Designing a minibinder against 7,8-dihydroneopterin aldolase

The surface covered by the binder combined a helix bearing tryptophan and arginine, neighbouring strands, and loops rich in nonpolar residues. It belonged to 7,8-dihydroneopterin aldolase, a folate-pathway enzyme from a Chloroflexota bacterium. Every structure and binding outcome here was computed, and none was measured.

Target sequence: MIESSSAHGADRLVIRGLELRCVVGVEDWERRMAQRLVVDVEVRGDFSTAADSDDFREALDYRAPCVQAAEIAAQGEYRLVETLADRIAGAVLRLSDRVEEVSVSVFKPLALAGFGKAEVRVEVVRGR

Starting binder, 94 residues: RDVTIELFEEDENNYSVTVTDEDTGDSVTLELEDVEPNETTQSEEYDTESLGLTYIAVMLNVDEDEGTGKVLVLYKEPGQTNLEPVEATVPIQQ

In silico complex, binder last:
């Protein structure tokens, strides 16, 4: 595996709008009830083998990142959104050696509640 | 702020929470749809004019076996930057 992406290593699998419930934050109330989060996951790699073969067994199962994210969110408690995003990215990287890079974006709706339509998203990027 | 929190079952899997200011008697009712027992359901932001707030929403976790719900009211007064929480476990009415 080369350190930098090739032309084929720029293929992306993009999952947007994954709703998760997770205990996240430092406030006492945040420790006691899970909050709704919206997670996007982008997986970068080279999908040419799957595309050339049209063989399901050569493709990354696009449901697998969702399952990993949901398990990590449900089974853990975190103070920082950055920590949750990091754990998800690491787990998704380990799904296949075809995964070269993972970007995880977490939107925490209550973080800026009451500031109009302001939104905060924390994005982490992890690679091989 | 001192409030009374009441929890009502409107129909299957649909609930409402009424938050009443104990000093003024003014109230707001917030709806939660598609509630699953023992999971946290989070409402949308609701109208703030009746209580003079700049933000209000609720989170709900229903315990069907006990016939209760844990309600967390999250609100902001004018000028506040942080959400204020009020938590209560209350009986499910109706």
């Amino acid at each position: 595996m080369i350190e930098s992406s090739s032309a084929h290593g720029a293929d992306r699998l993009v999952i947007r709008g994954l709703e998760l419930r997770c205990v996240v934050g430092v406030e006492d109330w945040e420790r006691r009830m899970a909050q709704r989060l919206v997670v996007d996951v982008e997986v970068r790699g080279d999908f040419s083998t799957a595309a050339d073969s049209d063989d399901f067994r050569e493709a990354l199962d696009y449901r697998a990142p969702c399952v990993q994210a949901a398990e990590i969110a449900a089974q853990g408690e975190y103070r920082l959104v950055e920590t949750l995003a990091d754990r998800i990215a690491g787990a998704v990287l380990r799904l296949s050696d075809r995964v070269e890079e993972v970007s995880v974006s977490v939107f925490k709706p209550l973080a800026l509640a009451g500031f109009g339509k302001a939104e905060v998203r924390v994005e982490v990027v992890r690679g091989r | 702020r001192d409030v009374t929190i009441e929890l009502f079952e409107e129909d299957e899997n649909n609930y409402s929470v009424t938050v009443t200011d104990e000093d003024t008697g003014d109230s707001v009712t917030l709806e939660l749809e598609d509630v699953e027992p023992n999971e946290t359901t989070q409402s949308e932001e609701y109208d703030t004019e009746s209580l003079g707030l700049t933000y209000i929403a609720v989170m709900l976790n229903v315990d069907e076996d006990e016939g209760t719900g844990k309600v967390l009211v999250l609100y902001k007064e004018p000028g506040q930057t942080n959400l204020e929480p009020v938590e209560a476990t209350v009986p499910i009415q109706q």

At the outset, binder L72, L74, L83 and P85 gathered around the target's W29, while T40, M59 and L72 met target M33. Binder E39 and E87 formed salt bridges with target R21 and R32, respectively. Each round altered the working design, the best binder so far, and was judged against it.

In round 1, the Q42L+E44K change was predicted to hurt binding. On binder strand 4, Q42 had hydrogen-bonded to the backbone of target R36 and touched L110; leucine kept only the nonpolar contact. Binder E44 had grazed R36, whereas lysine made no consistent contact. The missing hydrogen bond or a positive charge near arginine could each have outweighed the contacts gained elsewhere.

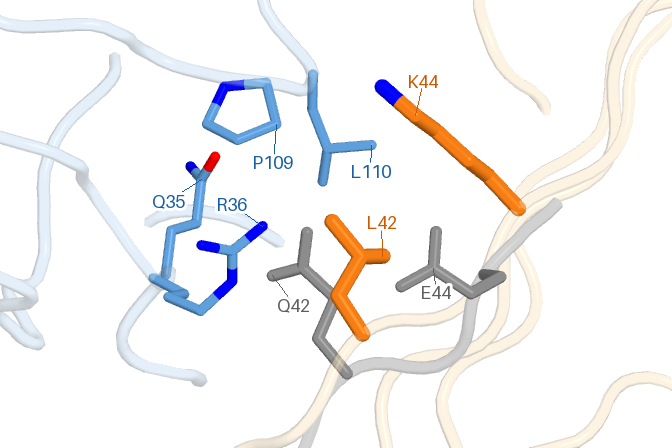
Q42L+E44K near target R36, P109 and L110, with old side chains gray, new ones orange and target residues blue. These views use one predicted model apiece and draw its polar contacts as dashes; the text goes by what most predictions agree on, which may be fewer bonds.

Round 2 tried P85S, and of the two designs, the working design was the better predicted binder. Serine on binder strand 7 still touched target W29, as proline had, but binder L83 lost its contact with that ring. Proline's rigidity may have helped position the adjoining loop.

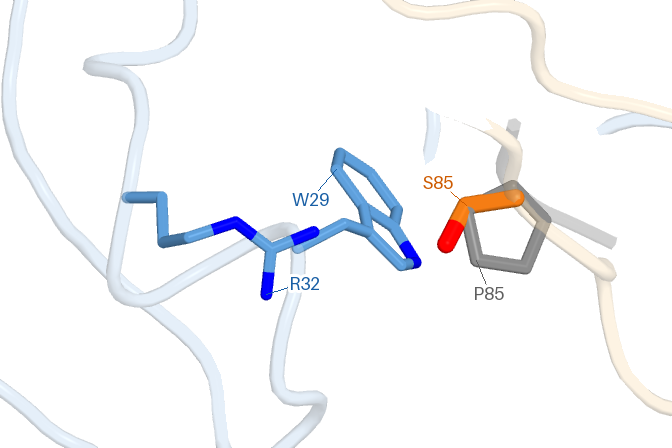
P85S beside target W29 and R32.

Round 3's K70G scored below the working design in predicted binding. The lysine, on binder strand 6, had only brushed target M33. Glycine lost that touch, and binder L83 again left target W29. Glycine is a poor strand former, so the cost may have been structural.

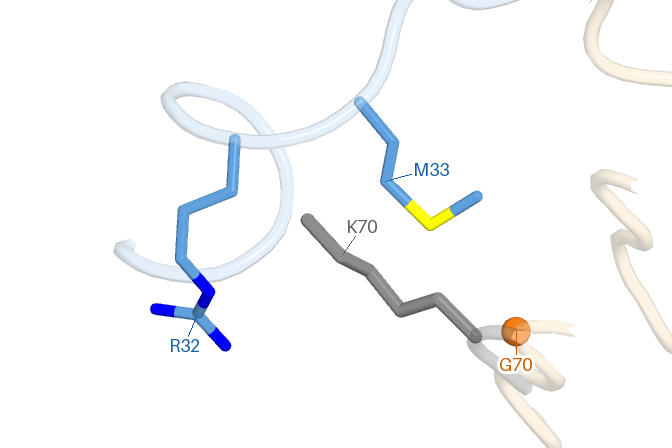
K70G near target R32 and M33.

In round 4, Y55L+K76R appeared to weaken predicted binding. Binder Y55, on strand 5, had rested against target A113 and G114, and K76, on strand 6, had hydrogen-bonded to the A113 backbone. The variant could not be placed reliably, leaving the two substitutions' effects unresolved.

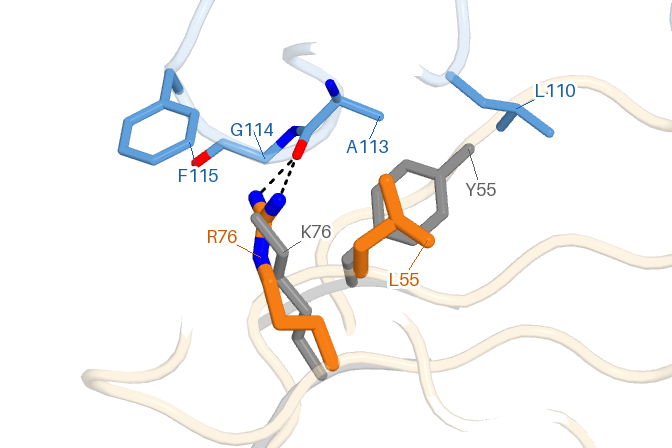
Y55L+K76R by target L110, A113, G114 and F115.

Round 5 brought L83P, and the working design was by far the better predicted binder. This binder loop leucine had spanned target W29 and A113. With proline, no dependable binding arrangement emerged, perhaps because it both shortened the side chain and constrained the loop.

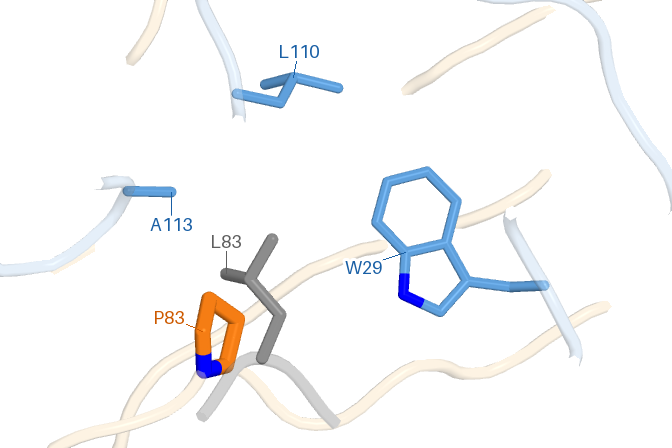
L83P near target W29, L110 and A113.

Round 6's L74E fell far below the working design in the predictions. The leucine on binder strand 6 had lain against target W29, and the glutamate variant had no trustworthy placement. Burying a carboxylate against a largely nonpolar ring would be costly, which plausibly explained the result.

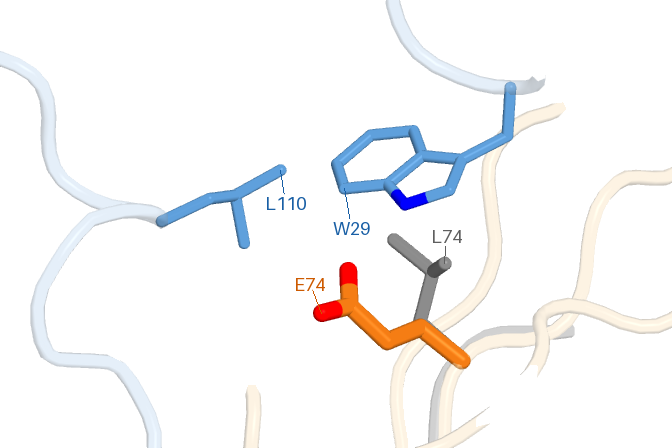
L74E, laid onto the earlier design's pose, with target W29 and L110.

In round 7, K70P+P85A was predicted to impair binding. Proline still grazed target M33 and alanine still touched W29, but binder L83 lost W29 and A113, and K76 lost its hydrogen bond. New contacts, including binder Y46 with target G114 and G116, apparently did not compensate. Either substitution could have caused the rearrangement.

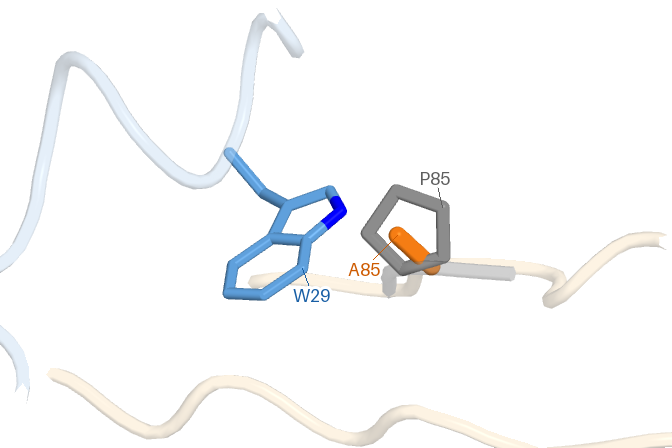
The P85A substitution beside target W29.

Round 8 tested M59N, and the predictions preferred the working design. Methionine on binder strand 5 had reached target M33 and Q35; asparagine reached only M33. A shorter, polar side chain probably filled this space less well.

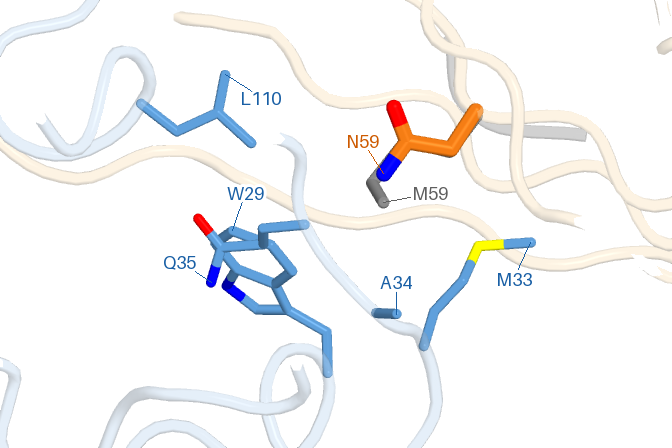
M59N among target W29, M33, Q35 and L110.

Round 9's P85S+E87Y ranked above the working design in predicted binding and replaced it. Serine retained target W29. Further along binder strand 7, tyrosine exchanged the salt bridge with target R32 for packing against it, and binder T40 gained a hydrogen bond to the target's A34 backbone. Since P85S alone had hurt, the gain pointed to tyrosine, at least alongside serine. An aromatic ring can lie favorably along arginine's flat guanidinium group.

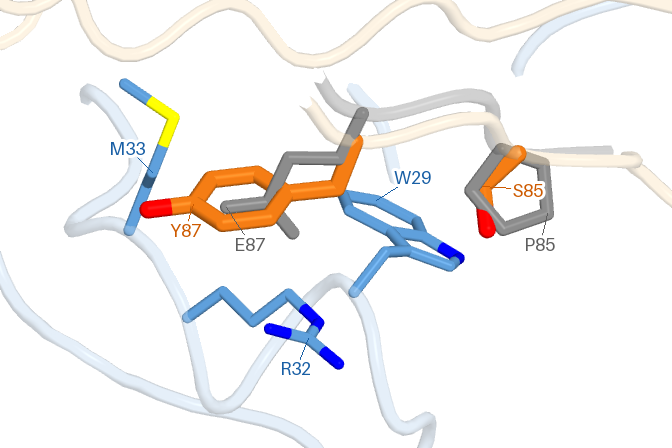
P85S+E87Y with target W29, R32 and M33.

In round 10, L72W+K76S was predicted to hurt badly. On binder strand 6, tryptophan added target R32 to leucine's contacts with W29 and M33, but binder Y87 lost R32. Serine gave up K76's by now faint contacts with target A113, G114 and F115. The large ring may have displaced the tyrosine, although its effect was not isolated.

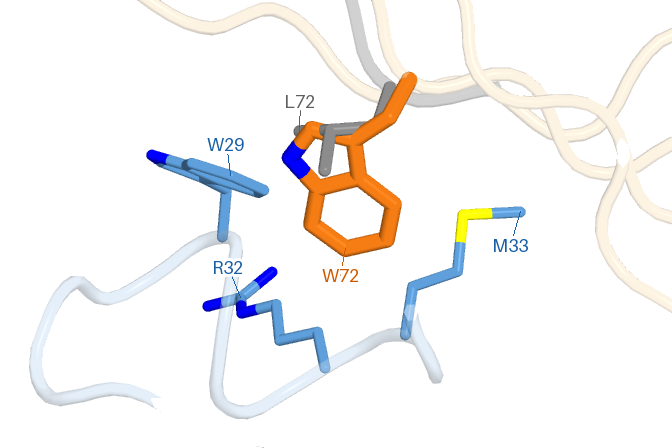
The L72W substitution against target W29, R32 and M33.

Round 11 tried Y46F+T81V, and the better predicted binder of the two was the working design. Both positions lay in binder loops. Neither ring at 46 consistently touched the target, while valine at 81 firmed up threonine's glancing contact with target F115. These contacts did not explain the decline.

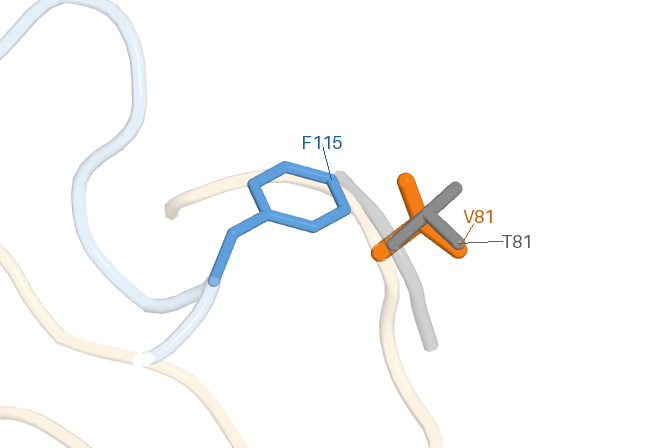
The T81V substitution beside target F115.

Round 12's Y87Q placed below the working design in predicted binding. Glutamine still lay against target R32 and even added a hydrogen bond to it, while binder T40 lost its bond to target A34. Together with the original glutamate, this suggested that a broad ring suited the position better than a polar partner for arginine.

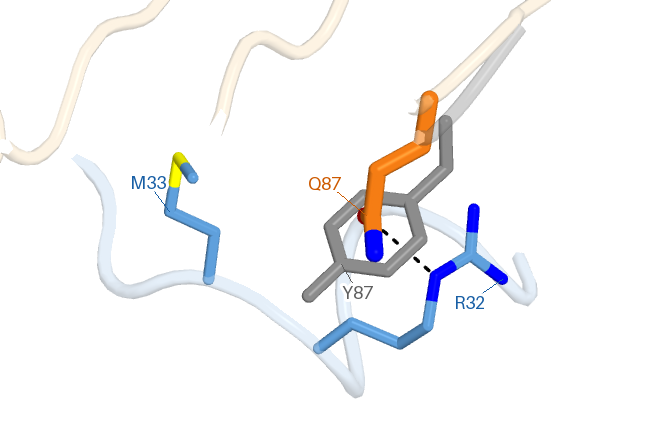
Y87Q next to target R32 and M33.

In round 13, L83A seemed to reduce predicted binding. The binder's leucine had been touching target A113, and alanine made no lasting contact, though binder Y87 picked up target M33. As with proline, the shorter side chain probably lacked the reach this loop needed.

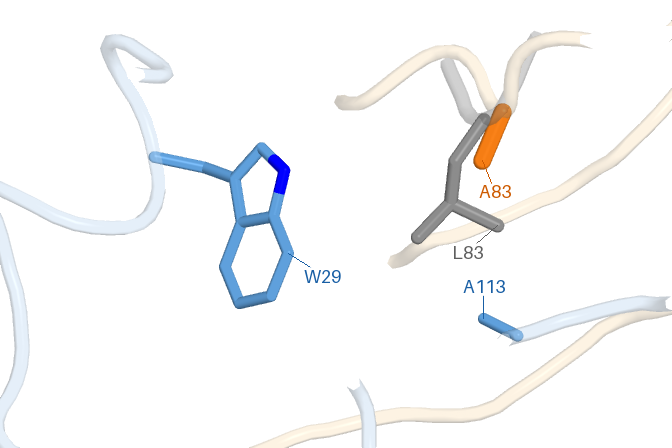
L83A near target W29 and A113.

Round 14 tested N61Q+K76Q, and neither design was clearly the better predicted binder, so the working design stayed. Position 61, on binder strand 5, only skimmed target M33 with either amide. Glutamine at 76 settled against target G114, and binder T81 met target F115. Lysine's charge seemed dispensable in this combination.

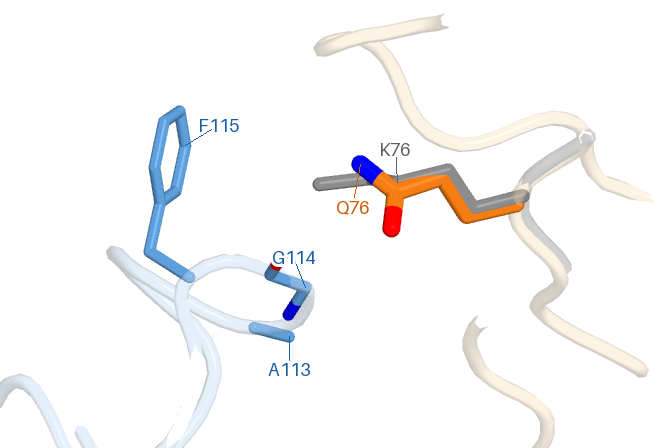
The K76Q substitution by target A113, G114 and F115.

Round 15's Y55L scored above the working design in predicted binding and was carried forward. Leucine gave up tyrosine's contacts with target A113 and G114. Elsewhere, binder A57 gained target L110, T81 gained F115 and Y87 gained M33, while Q42 and M59 lost packing with target R36 and Q35. Removing the ring may have let the binder reseat. This cast suspicion on K76R in round 4, although the background had since changed.

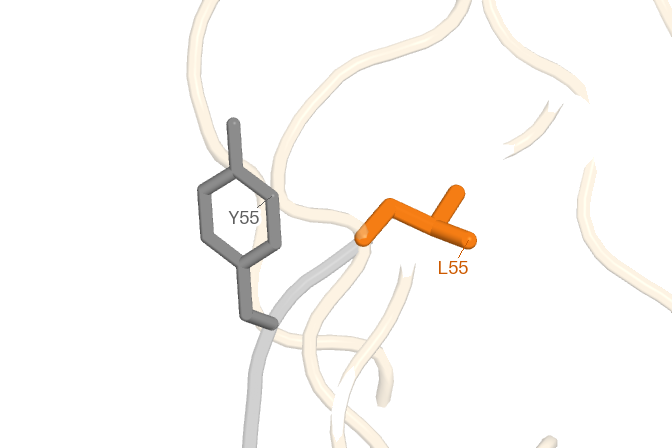
Y55L, with the old binder laid onto the new pose and no target residue close enough to draw.

In round 16, T40W was predicted to damage binding severely. This binder loop threonine had touched target A34 and hydrogen-bonded through its backbone to target R21. The tryptophan variant yielded no reliable complex, possibly because so close an approach left no room for its ring.

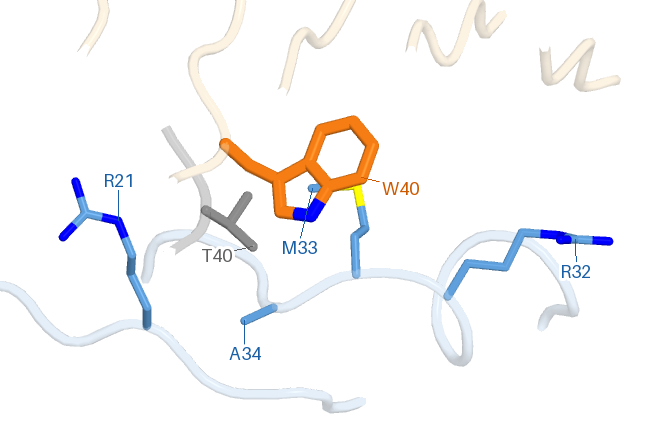
T40W near target R21, R32, M33 and A34.

Round 17 tried A57V, and the working design was the stronger binder by prediction. Both side chains touched target L110 from binder strand 5, and binder M59 regained target Q35. The contacts offered no clear explanation, though valine's branching may have crowded a snug fit.

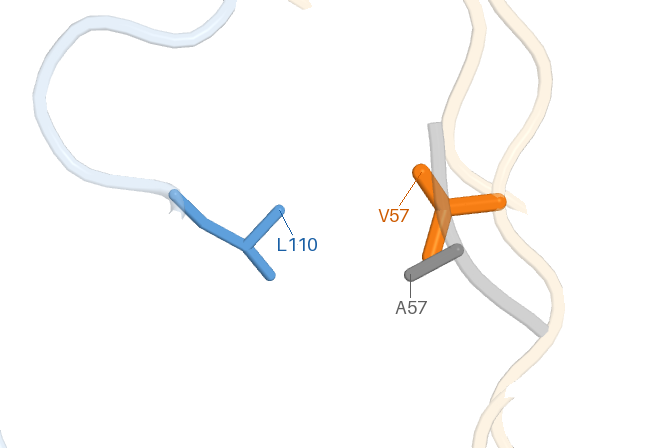
A57V against target L110.

Round 18's E45Y ranked above the working design in predicted binding and took its place. Neither residue at this binder loop position held a consistent target contact. However, binder Q42 gained packing with target R36 and L110, and L72 with R32. The benefit was presumably indirect, perhaps through the loop's shape or charge.

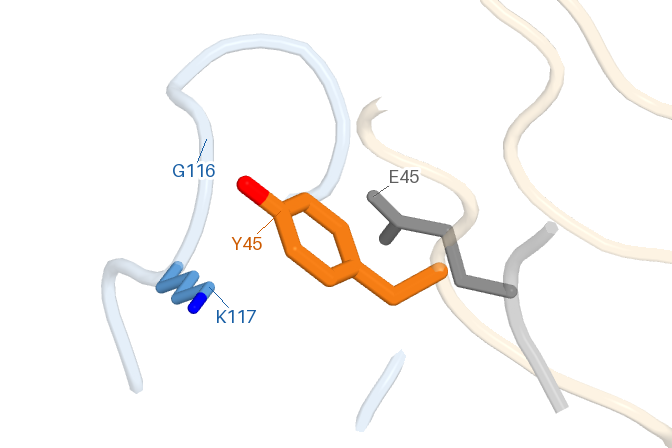
E45Y with target G116 and K117.

In round 19, L74M was predicted to hurt greatly. Methionine still touched target W29, but binder S85 lost that ring, L72 lost target R32 and K76 lost G114, although T40 regained its hydrogen bond to target A34. Taken with L74E, this suggested that the position needed leucine's branched shape as well as its nonpolar character.

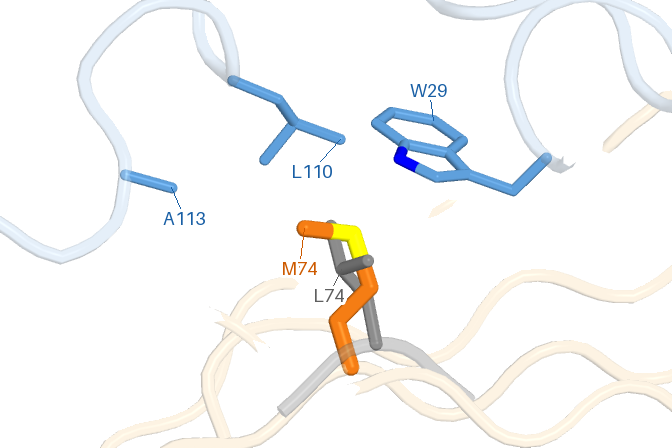
L74M among target W29, L110 and A113.

The best design was therefore that of round 18, carrying E45Y+Y55L+P85S+E87Y. It was predicted to bind far better than the starting design, with a confidently modelled interface.

Final binder: RDVTIELFEEDENNYSVTVTDEDTGDSVTLELEDVEPNETTQSEYYDTESLGLTLIAVMLNVDEDEGTGKVLVLYKEPGQTNLESVYATVPIQQ

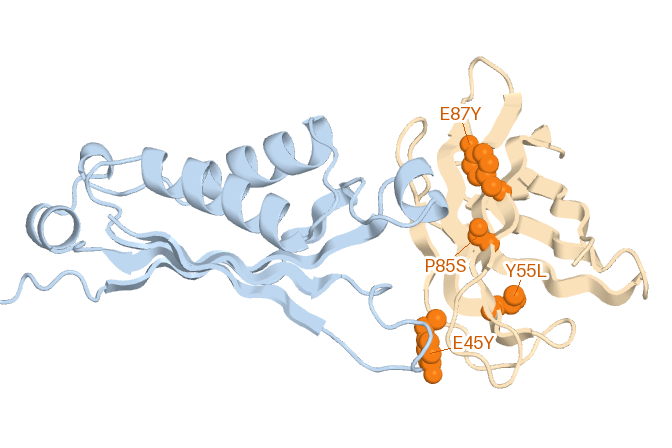
The final complex, with the target pale blue, the binder pale orange and side chains differing from the start as orange spheres.

Overall, the predictions favored a fitted, mostly nonpolar surface around target W29 and M33: leucines at binder 72 and 74, methionine at 59, and tyrosine at 87 lying against target R32 and M33. Serine at binder 85 also touched W29, but was favored only in company with that tyrosine. Along the target's L110 to F115 loop, they favored a small alanine at binder 57 and a leucine at 83 long enough to reach A113, with binder I56, K76 and T81 adding contacts. Away from steady contact, leucine at binder 55 and tyrosine at 45 were preferred.

The polar edge retained binder T40, hydrogen-bonded to target R21, and Q42 and E44, which met target R36 through a hydrogen bond to its backbone and a salt bridge. The predictions argued against swapping that pair for leucine and lysine, against charge or methionine at binder 74, shorter side chains at 59 and 83, glycine at 70, and extra bulk at 40, 57 and possibly 72. They favored side chains that fitted without disturbing their neighbours, since an added contact alone often brought no predicted gain.